# Editing a helical minibinder against a YceI-like protein

A loop methionine, flanked by side chains from both binder helices, was the most distinctive residue of this site on the lipid/polyisoprenoid-binding YceI-like domain-containing protein. All structures and binding effects here were computed predictions, presumably sensible estimates but not measurements.

Target sequence: MKSRFQILITGLAVFFFLGNAKPTFFPEDTTVVINKIKIEITGVSTVGKYNCSNTFSTKDTVYVNSVKKNTFNTEIKMSNFDCGNKIMTKDLQGTVKVKQFPNSTVSITDIKPCGKNYKCRLNFYITDKTLKYKDFILYNTDDKIQGTLSLKFSDIELEPPVKMAGLIKVKDDIVINFSLYKD

Starting binder, 66 residues: NFIEEETAHLAQQRDMALQVHIRENGADTPEQRAAVQARLARLNIGFEEDLQKFIEEARALQAAQQ

Modelled complex:
Amino acid sequence: MKSRFQILITGLAVFFFLGNAKPTFFPEDTTVVINKIKIEITGVSTVGKYNCSNTFSTKDTVYVNSVKKNTFNTEIKMSNFDCGNKIMTKDLQGTVKVKQFPNSTVSITDIKPCGKNYKCRLNFYITDKTLKYKDFILYNTDDKIQGTLSLKFSDIELEPPVKMAGLIKVKDDIVINFSLYKD
Amino acid sequence: NFIEEETAHLAQQRDMALQVHIRENGADTPEQRAAVQARLARLNIGFEEDLQKFIEEARALQAAQQ
Repeated sequence: MKSRFQILITGLAVFFFLGNAKPTFFPEDTTVVINKIKIEITGVSTVGKYNCSNTFSTKDTVYVNSVKKNTFNTEIKMSNFDCGNKIMTKDLQGTVKVKQFPNSTVSITDIKPCGKNYKCRLNFYITDKTLKYKDFILYNTDDKIQGTLSLKFSDIELEPPVKMAGLIKVKDDIVINFSLYKD
Repeated sequence: NFIEEETAHLAQQRDMALQVHIRENGADTPEQRAAVQARLARLNIGFEEDLQKFIEEARALQAAQQ
């Protein structure tokens, strides 16, 4: 019967290595450069699902675990949403009051690692309203960082139009996806 | 040209809304068929109103650009 001493020595060496390795397992990359942003609004109407999108180029940096640069802001020109046809695009622009509030903002603060993903505080500024989300998850993939918001038009006091003499209505619930594409 | 495209999109939405009504309420009895015709008449009123609004807004935008 041999090697309990060798198991003890091997276990001790592994234990010291793991203890010394804890600081080196923290992410060393604290920045992500973003070259494109896409915002999608999806919902359901009487006649089916709809999707409106807004895509634009940028050159911005997301800082992770940063005290100095703890906030990433992106401004969204609301008139740039496209719903796939001109009537629906115009209806969206009216619903979100583009003439009064031409820009919305997504503000992401205190971005920290959360497994392979990130966790943050998110503020969504739309019209004169602010939606606040604590412990918000940003999903991290090889080509982008994504977030998903579920909200209701009524929660932000927006009233989508009814069409066809009231026979086509838009459901109150919408989903907003935003994607920050990596450089 | 694009007024024709938007007219076709509105007509498609009207037709889809009628099919939703038929799926939910049926169209097999004389009573159900009468309800389908009544729904279509309402949808046609809404179609004309929505199309006219679009045309008026398109003309206003065009005039503001000149």

That methionine, target Met164, lay against binder Leu10, Arg14, Leu43 and Phe47. Target Val47, Leu167 and Ile168 added further nonpolar loop surface, while a helical stretch of the target presented Lys86, Ile87 and Lys90.

## Step 1: Glu6Phe and Ala17Ser

In the binder's first helix, Glu6 lay against target Lys86 and Ile87 and hydrogen-bonded to their backbone, while Ala17 touched target Ile168. Predicted affinity fell sharply with the two edits. The variant could not be placed reliably, so contacts offered no explanation; a crowding ring or a hydroxyl beside nonpolar surface might have been responsible.

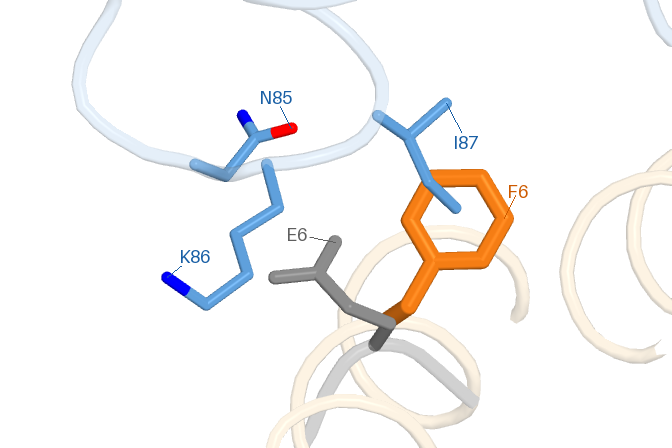
Glu6Phe overlaid on the earlier pose, with the old side chain gray, the new one orange, and target Asn85, Lys86 and Ile87 blue. The close-ups each come from a single predicted structure, whose polar contacts are dashed; some don't hold up in repeat predictions, and the text doesn't count them.

## Step 2: Ala58Glu

Ala58, in the binder's second helix, had no lasting contact with the target. With glutamate there, predicted affinity increased greatly, and the variant became the current lead. Glu58 formed a salt bridge with target Lys90, probably reaching a positive charge that alanine could not use. Binder Glu6 also gained contact with target Asn85, and binder Phe54 with target Lys86.

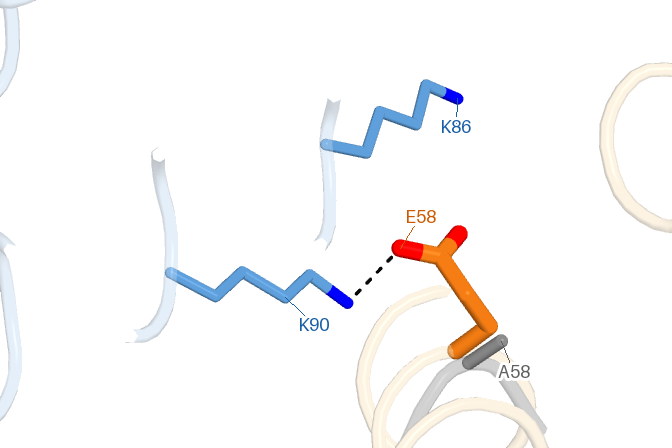
Ala58Glu with target Lys86 and Lys90.

## Step 3: Leu43Tyr and Asp50Trp

On the second helix, binder Leu43 rested against target Met164 and Leu167, and binder Asp50 hydrogen-bonded to the Met164 backbone. The variant was far inferior to the current lead by the score. No dependable binding arrangement emerged. The large rings may have crowded the loop, and tryptophan lacked aspartate's hydrogen-bond acceptors, but neither edit was tested alone.

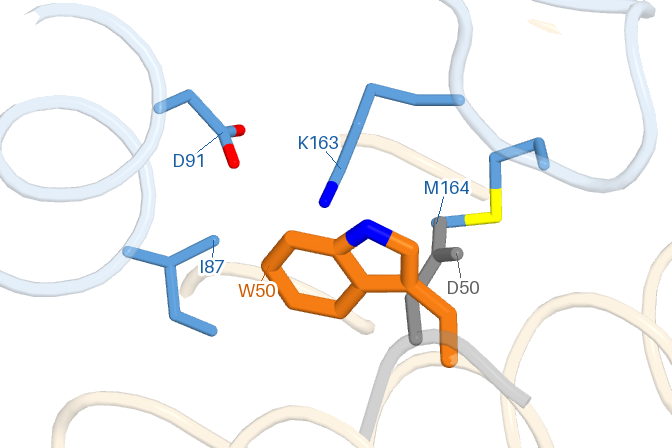
Asp50Trp overlaid on the earlier pose, with target Ile87, Asp91, Lys163 and Met164.

## Step 4: Glu6Gly and Arg39Thr

Binder Glu6 touched target Asn85, Lys86 and Ile87, still with its backbone hydrogen bonds, and second-helix Arg39 leaned on target Leu167. The predicted effect of the pair was positive, and both edits were carried forward.

Gly6 only grazed target Ile87, as Thr39 did Leu167. However, binder His9 gained target Ile87 and Met88, and binder Glu58 gained target Lys86. Shorter side chains perhaps let other residues settle closer, though the credit could not be divided.

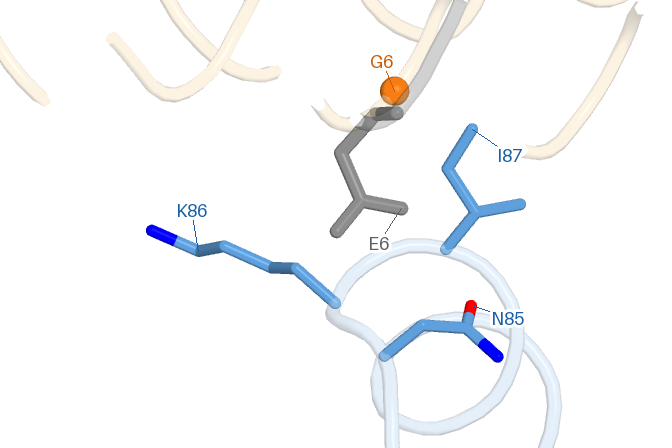
Glu6Gly with target Asn85, Lys86 and Ile87.

## Step 5: Leu61Trp

Late in the second helix, binder Leu61 just brushed target Lys86. Predicted affinity was essentially unchanged by tryptophan, and the current lead stood. Trp61 found no consistent partner, suggesting that this position lay too far out for extra bulk to matter.

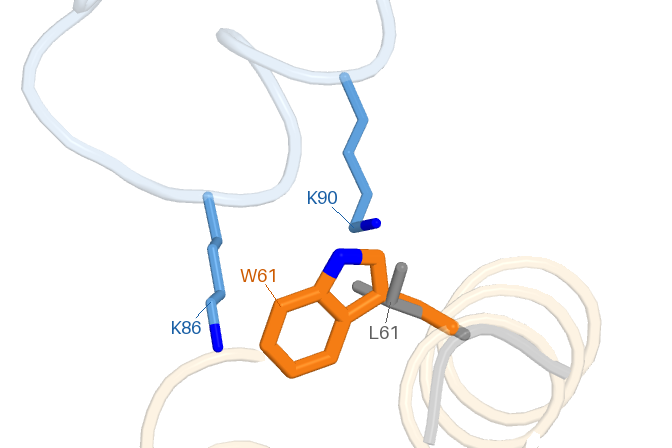
Leu61Trp with target Lys86 and Lys90.

## Step 6: Phe2Val and His9Trp

Along the binder's first helix, Phe2 contacted target Lys86, and His9 covered target Asn85, Ile87 and Met88. Predicted affinity rose, making this variant the current lead. Both new residues kept the same partners, and binder Glu57 regained a salt bridge with target Lys90. The broader tryptophan ring plausibly covered the nonpolar side chains better, although valine may also have contributed.

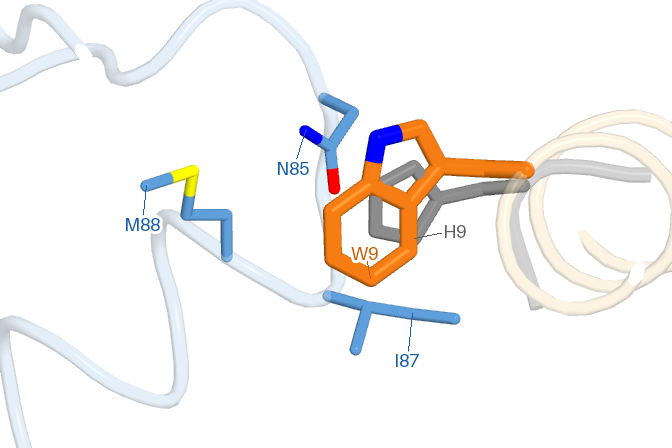
His9Trp with target Asn85, Ile87 and Met88.

## Step 7: Gly46Ser and Asp50Asn

Binder Gly46, in the second helix, skimmed target Met164 and Ala165, while binder Asp50 touched target Lys163 and bonded to the Met164 backbone. Together the edits were expected to hurt badly.

Ser46 met target Met164 and hydrogen-bonded to the Ala165 backbone, and binder Val20 reached target Thr46. But Asn50 held no stable contact, binder Arg42 lost its backbone bond to target Ala165 and its contact with Leu167, and binder Phe47 left Met164. Removing the carboxylate may have released the loop, or serine may have displaced it.

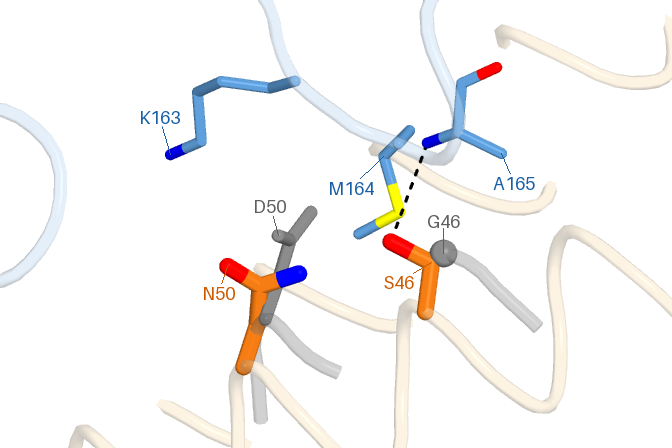
Gly46Ser and Asp50Asn with target Lys163, Met164 and Ala165.

## Step 8: Ala17Gln and Val20Pro

In the binder's first helix, Ala17 sat against target Ile168, and Val20 lightly touched target Thr46 and Val47. Predicted affinity decreased steeply, and the binder's placement was too uncertain to read contacts. Proline, lacking a backbone amide hydrogen, could have disrupted the helix, while glutamine may have lacked room.

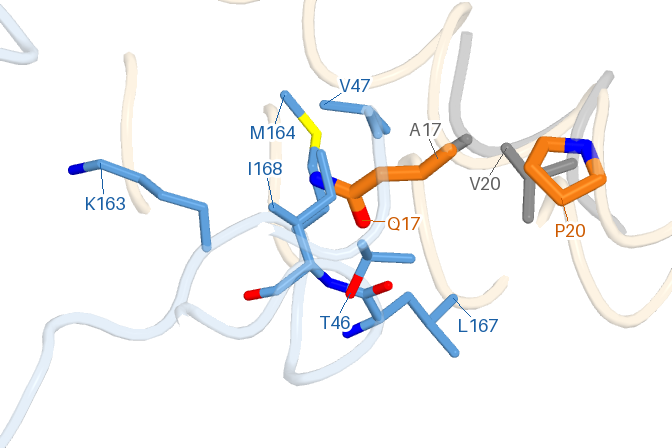
Ala17Gln and Val20Pro overlaid on the earlier pose, with target Thr46, Val47, Lys163, Met164, Leu167 and Ile168.

## Step 9: Met16Lys

Binder Met16, in the first helix, lay against target Val47. The predicted effect was neutral, and the edit was not kept. Lys16 made the same contact, presumably because its hydrocarbon stem could stand in for methionine.

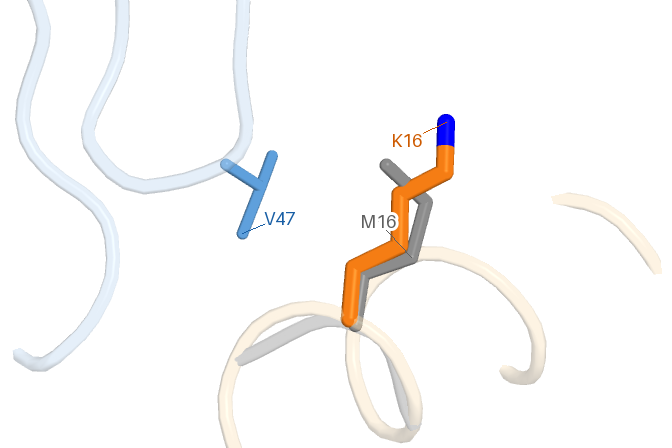
Met16Lys with target Val47.

## Step 10: Met16Lys and Arg42Lys

Binder Met16 touched target Val47, while second-helix Arg42 lay along target Ala165 and Leu167 and hydrogen-bonded to the Ala165 backbone. By the score, the double edit was about level with the current lead, which stayed. Both lysines retained the packing, but the hydrogen bond disappeared, as did the bridge from binder Glu57 to target Lys90. Neither interaction therefore seemed essential.

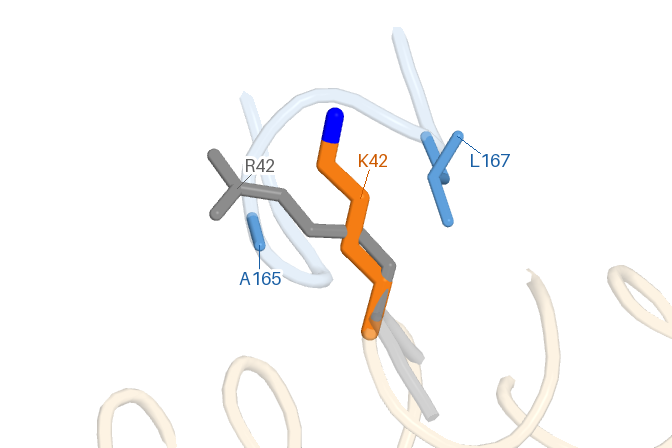
Arg42Lys with target Ala165 and Leu167.

## Step 11: Gly6Tyr and Arg14Tyr

On the binder's first helix, Gly6 scarcely reached target Ile87, and Arg14 rested on target Met164. The predicted effect was strongly negative.

Tyr6 pressed against Ile87, whereas Tyr14 hardly met Met164. Binder Trp9 exchanged target Asn85 and Met88 for Lys163, and binder Leu10 lost target Ile87, although binder Glu5 gained a salt bridge with target Lys86. Bulk at position 6 may have shifted the helix, consistent with step 1, but a second edit clouded both cases.

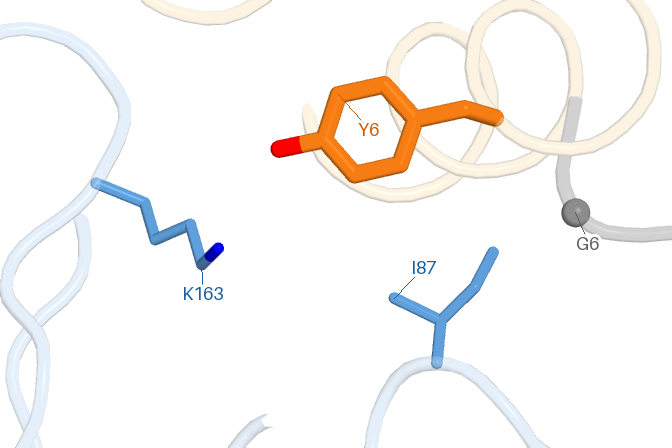
Gly6Tyr with target Ile87 and Lys163.

## Step 12: Arg42Tyr

Binder Arg42 contacted target Ala165 and Leu167, bonding to the former's backbone. With tyrosine, predicted affinity fell. Tyr42 made only glancing contact with both, and the bridge from binder Glu57 to target Lys90 was lost. Since step 10 had shed the same polar interactions harmlessly, poor packing by the rigid ring was the likelier cause.

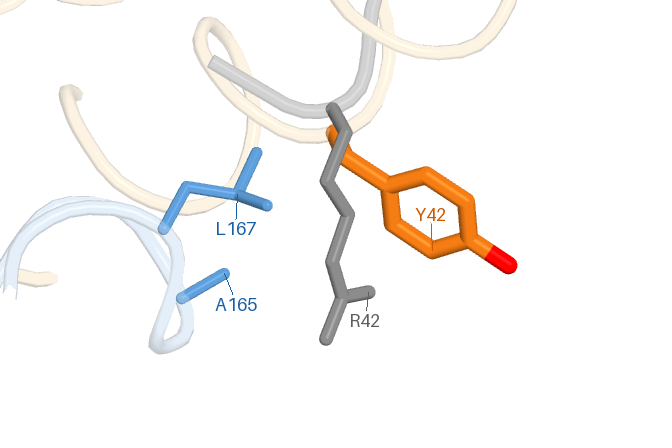
Arg42Tyr with target Ala165 and Leu167.

## Step 13: Arg42Val

Valine next replaced the same binder arginine beside target Ala165 and Leu167. Predicted affinity held about steady, and the current lead was retained. Val42 touched only Leu167, suggesting that nonpolar contact with this leucine was enough here.

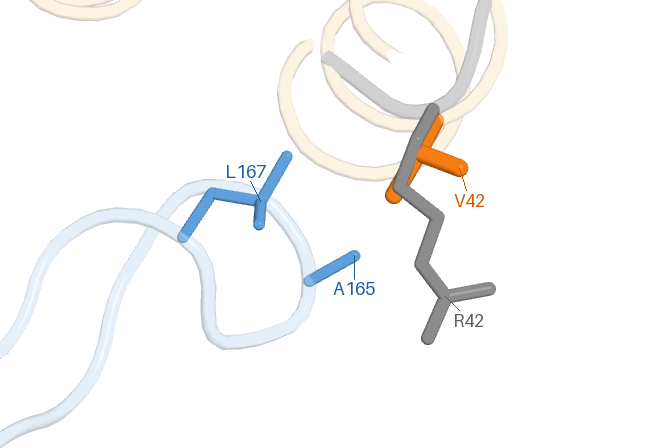
Arg42Val with target Ala165 and Leu167.

## Step 14: Arg42Leu and Phe54Ala

Binder Arg42 met target Ala165 and Leu167, and Phe54, further along the second helix, spanned target Lys86, Ile87 and Lys90. A large decrease in predicted affinity followed.

Leu42 kept Leu167, but Ala54 reached only Ile87. Binder Glu57 lost its bridge to target Lys90, and binder Glu58 lost its packing and bridge with target Lys86. Because valine had been tolerated at position 42, removal of the phenyl ring was the more probable cause, though it was not isolated.

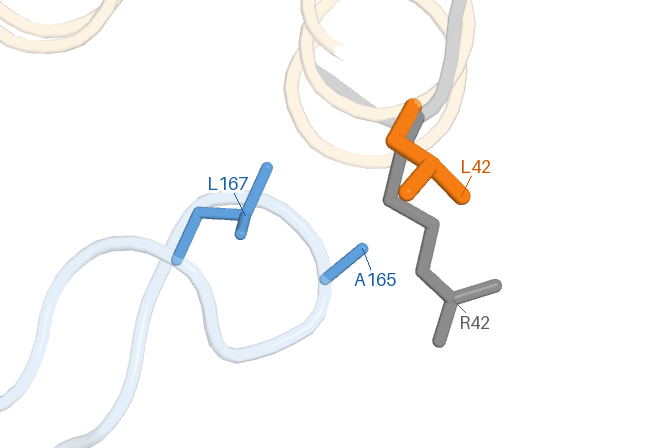
Arg42Leu with target Ala165 and Leu167.

## Step 15: Ala17Lys and Asp50Leu

Binder Ala17 adjoined target Ile168, and binder Asp50 engaged target Lys163 and the Met164 backbone. By the score, this variant was greatly inferior, and no trustworthy complex was predicted. Leucine's side chain could not accept a hydrogen bond, and lysine may have fitted poorly beside the isoleucine; either could have explained the loss.

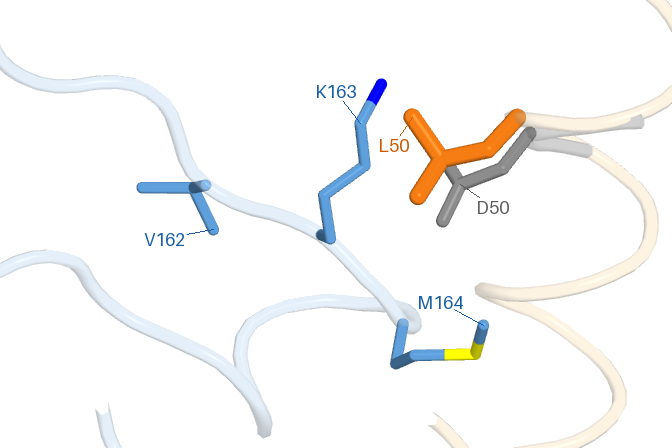
Asp50Leu overlaid on the earlier pose, with target Val162, Lys163 and Met164.

## The final design and the target's preferences

The best design, from step 6, carried Phe2Val, Glu6Gly, His9Trp, Arg39Thr and Ala58Glu. It was far superior to the start by the score, with a confidently predicted interface.

Final binder: NVIEEGTAWLAQQRDMALQVHIRENGADTPEQRAAVQATLARLNIGFEEDLQKFIEEERALQAAQQ

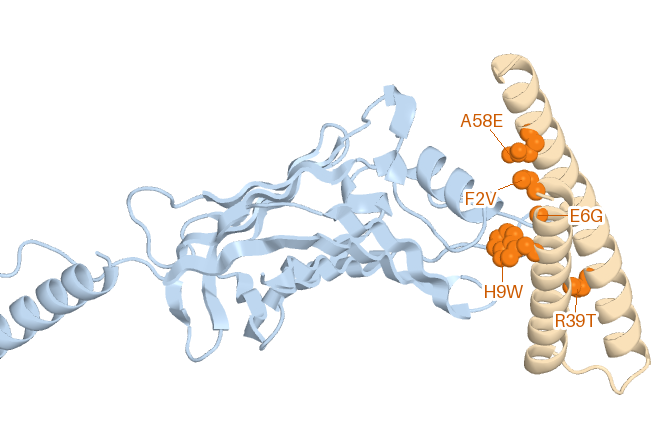
The final complex, with the target pale blue, the binder pale orange, and side chains differing from the start as orange spheres.

Against the target's helical stretch, the predictions favored glutamate at binder position 58, paired with target Lys86 and Lys90; this was the only gain traced to a single edit. Paired edits also pointed to aromatic side chains at binder positions 9 and 54, and a small residue at 6.

Against the target's loops, the favored design retained binder Leu10, Arg14, Leu43 and Phe47 around Met164, a carboxylate at position 50 for the loop backbone, and a small Ala17 against target Ile168. Binder position 42 accepted arginine, lysine or valine, position 16 accepted methionine or lysine, and enlarging 61 added nothing.

The predictions disfavored tyrosine at binder position 42. With less certainty about individual edits, they also argued against replacing Asp50 or Ala17, shrinking Phe54, placing proline at 20, or putting aromatic rings at 6, 14 or 43.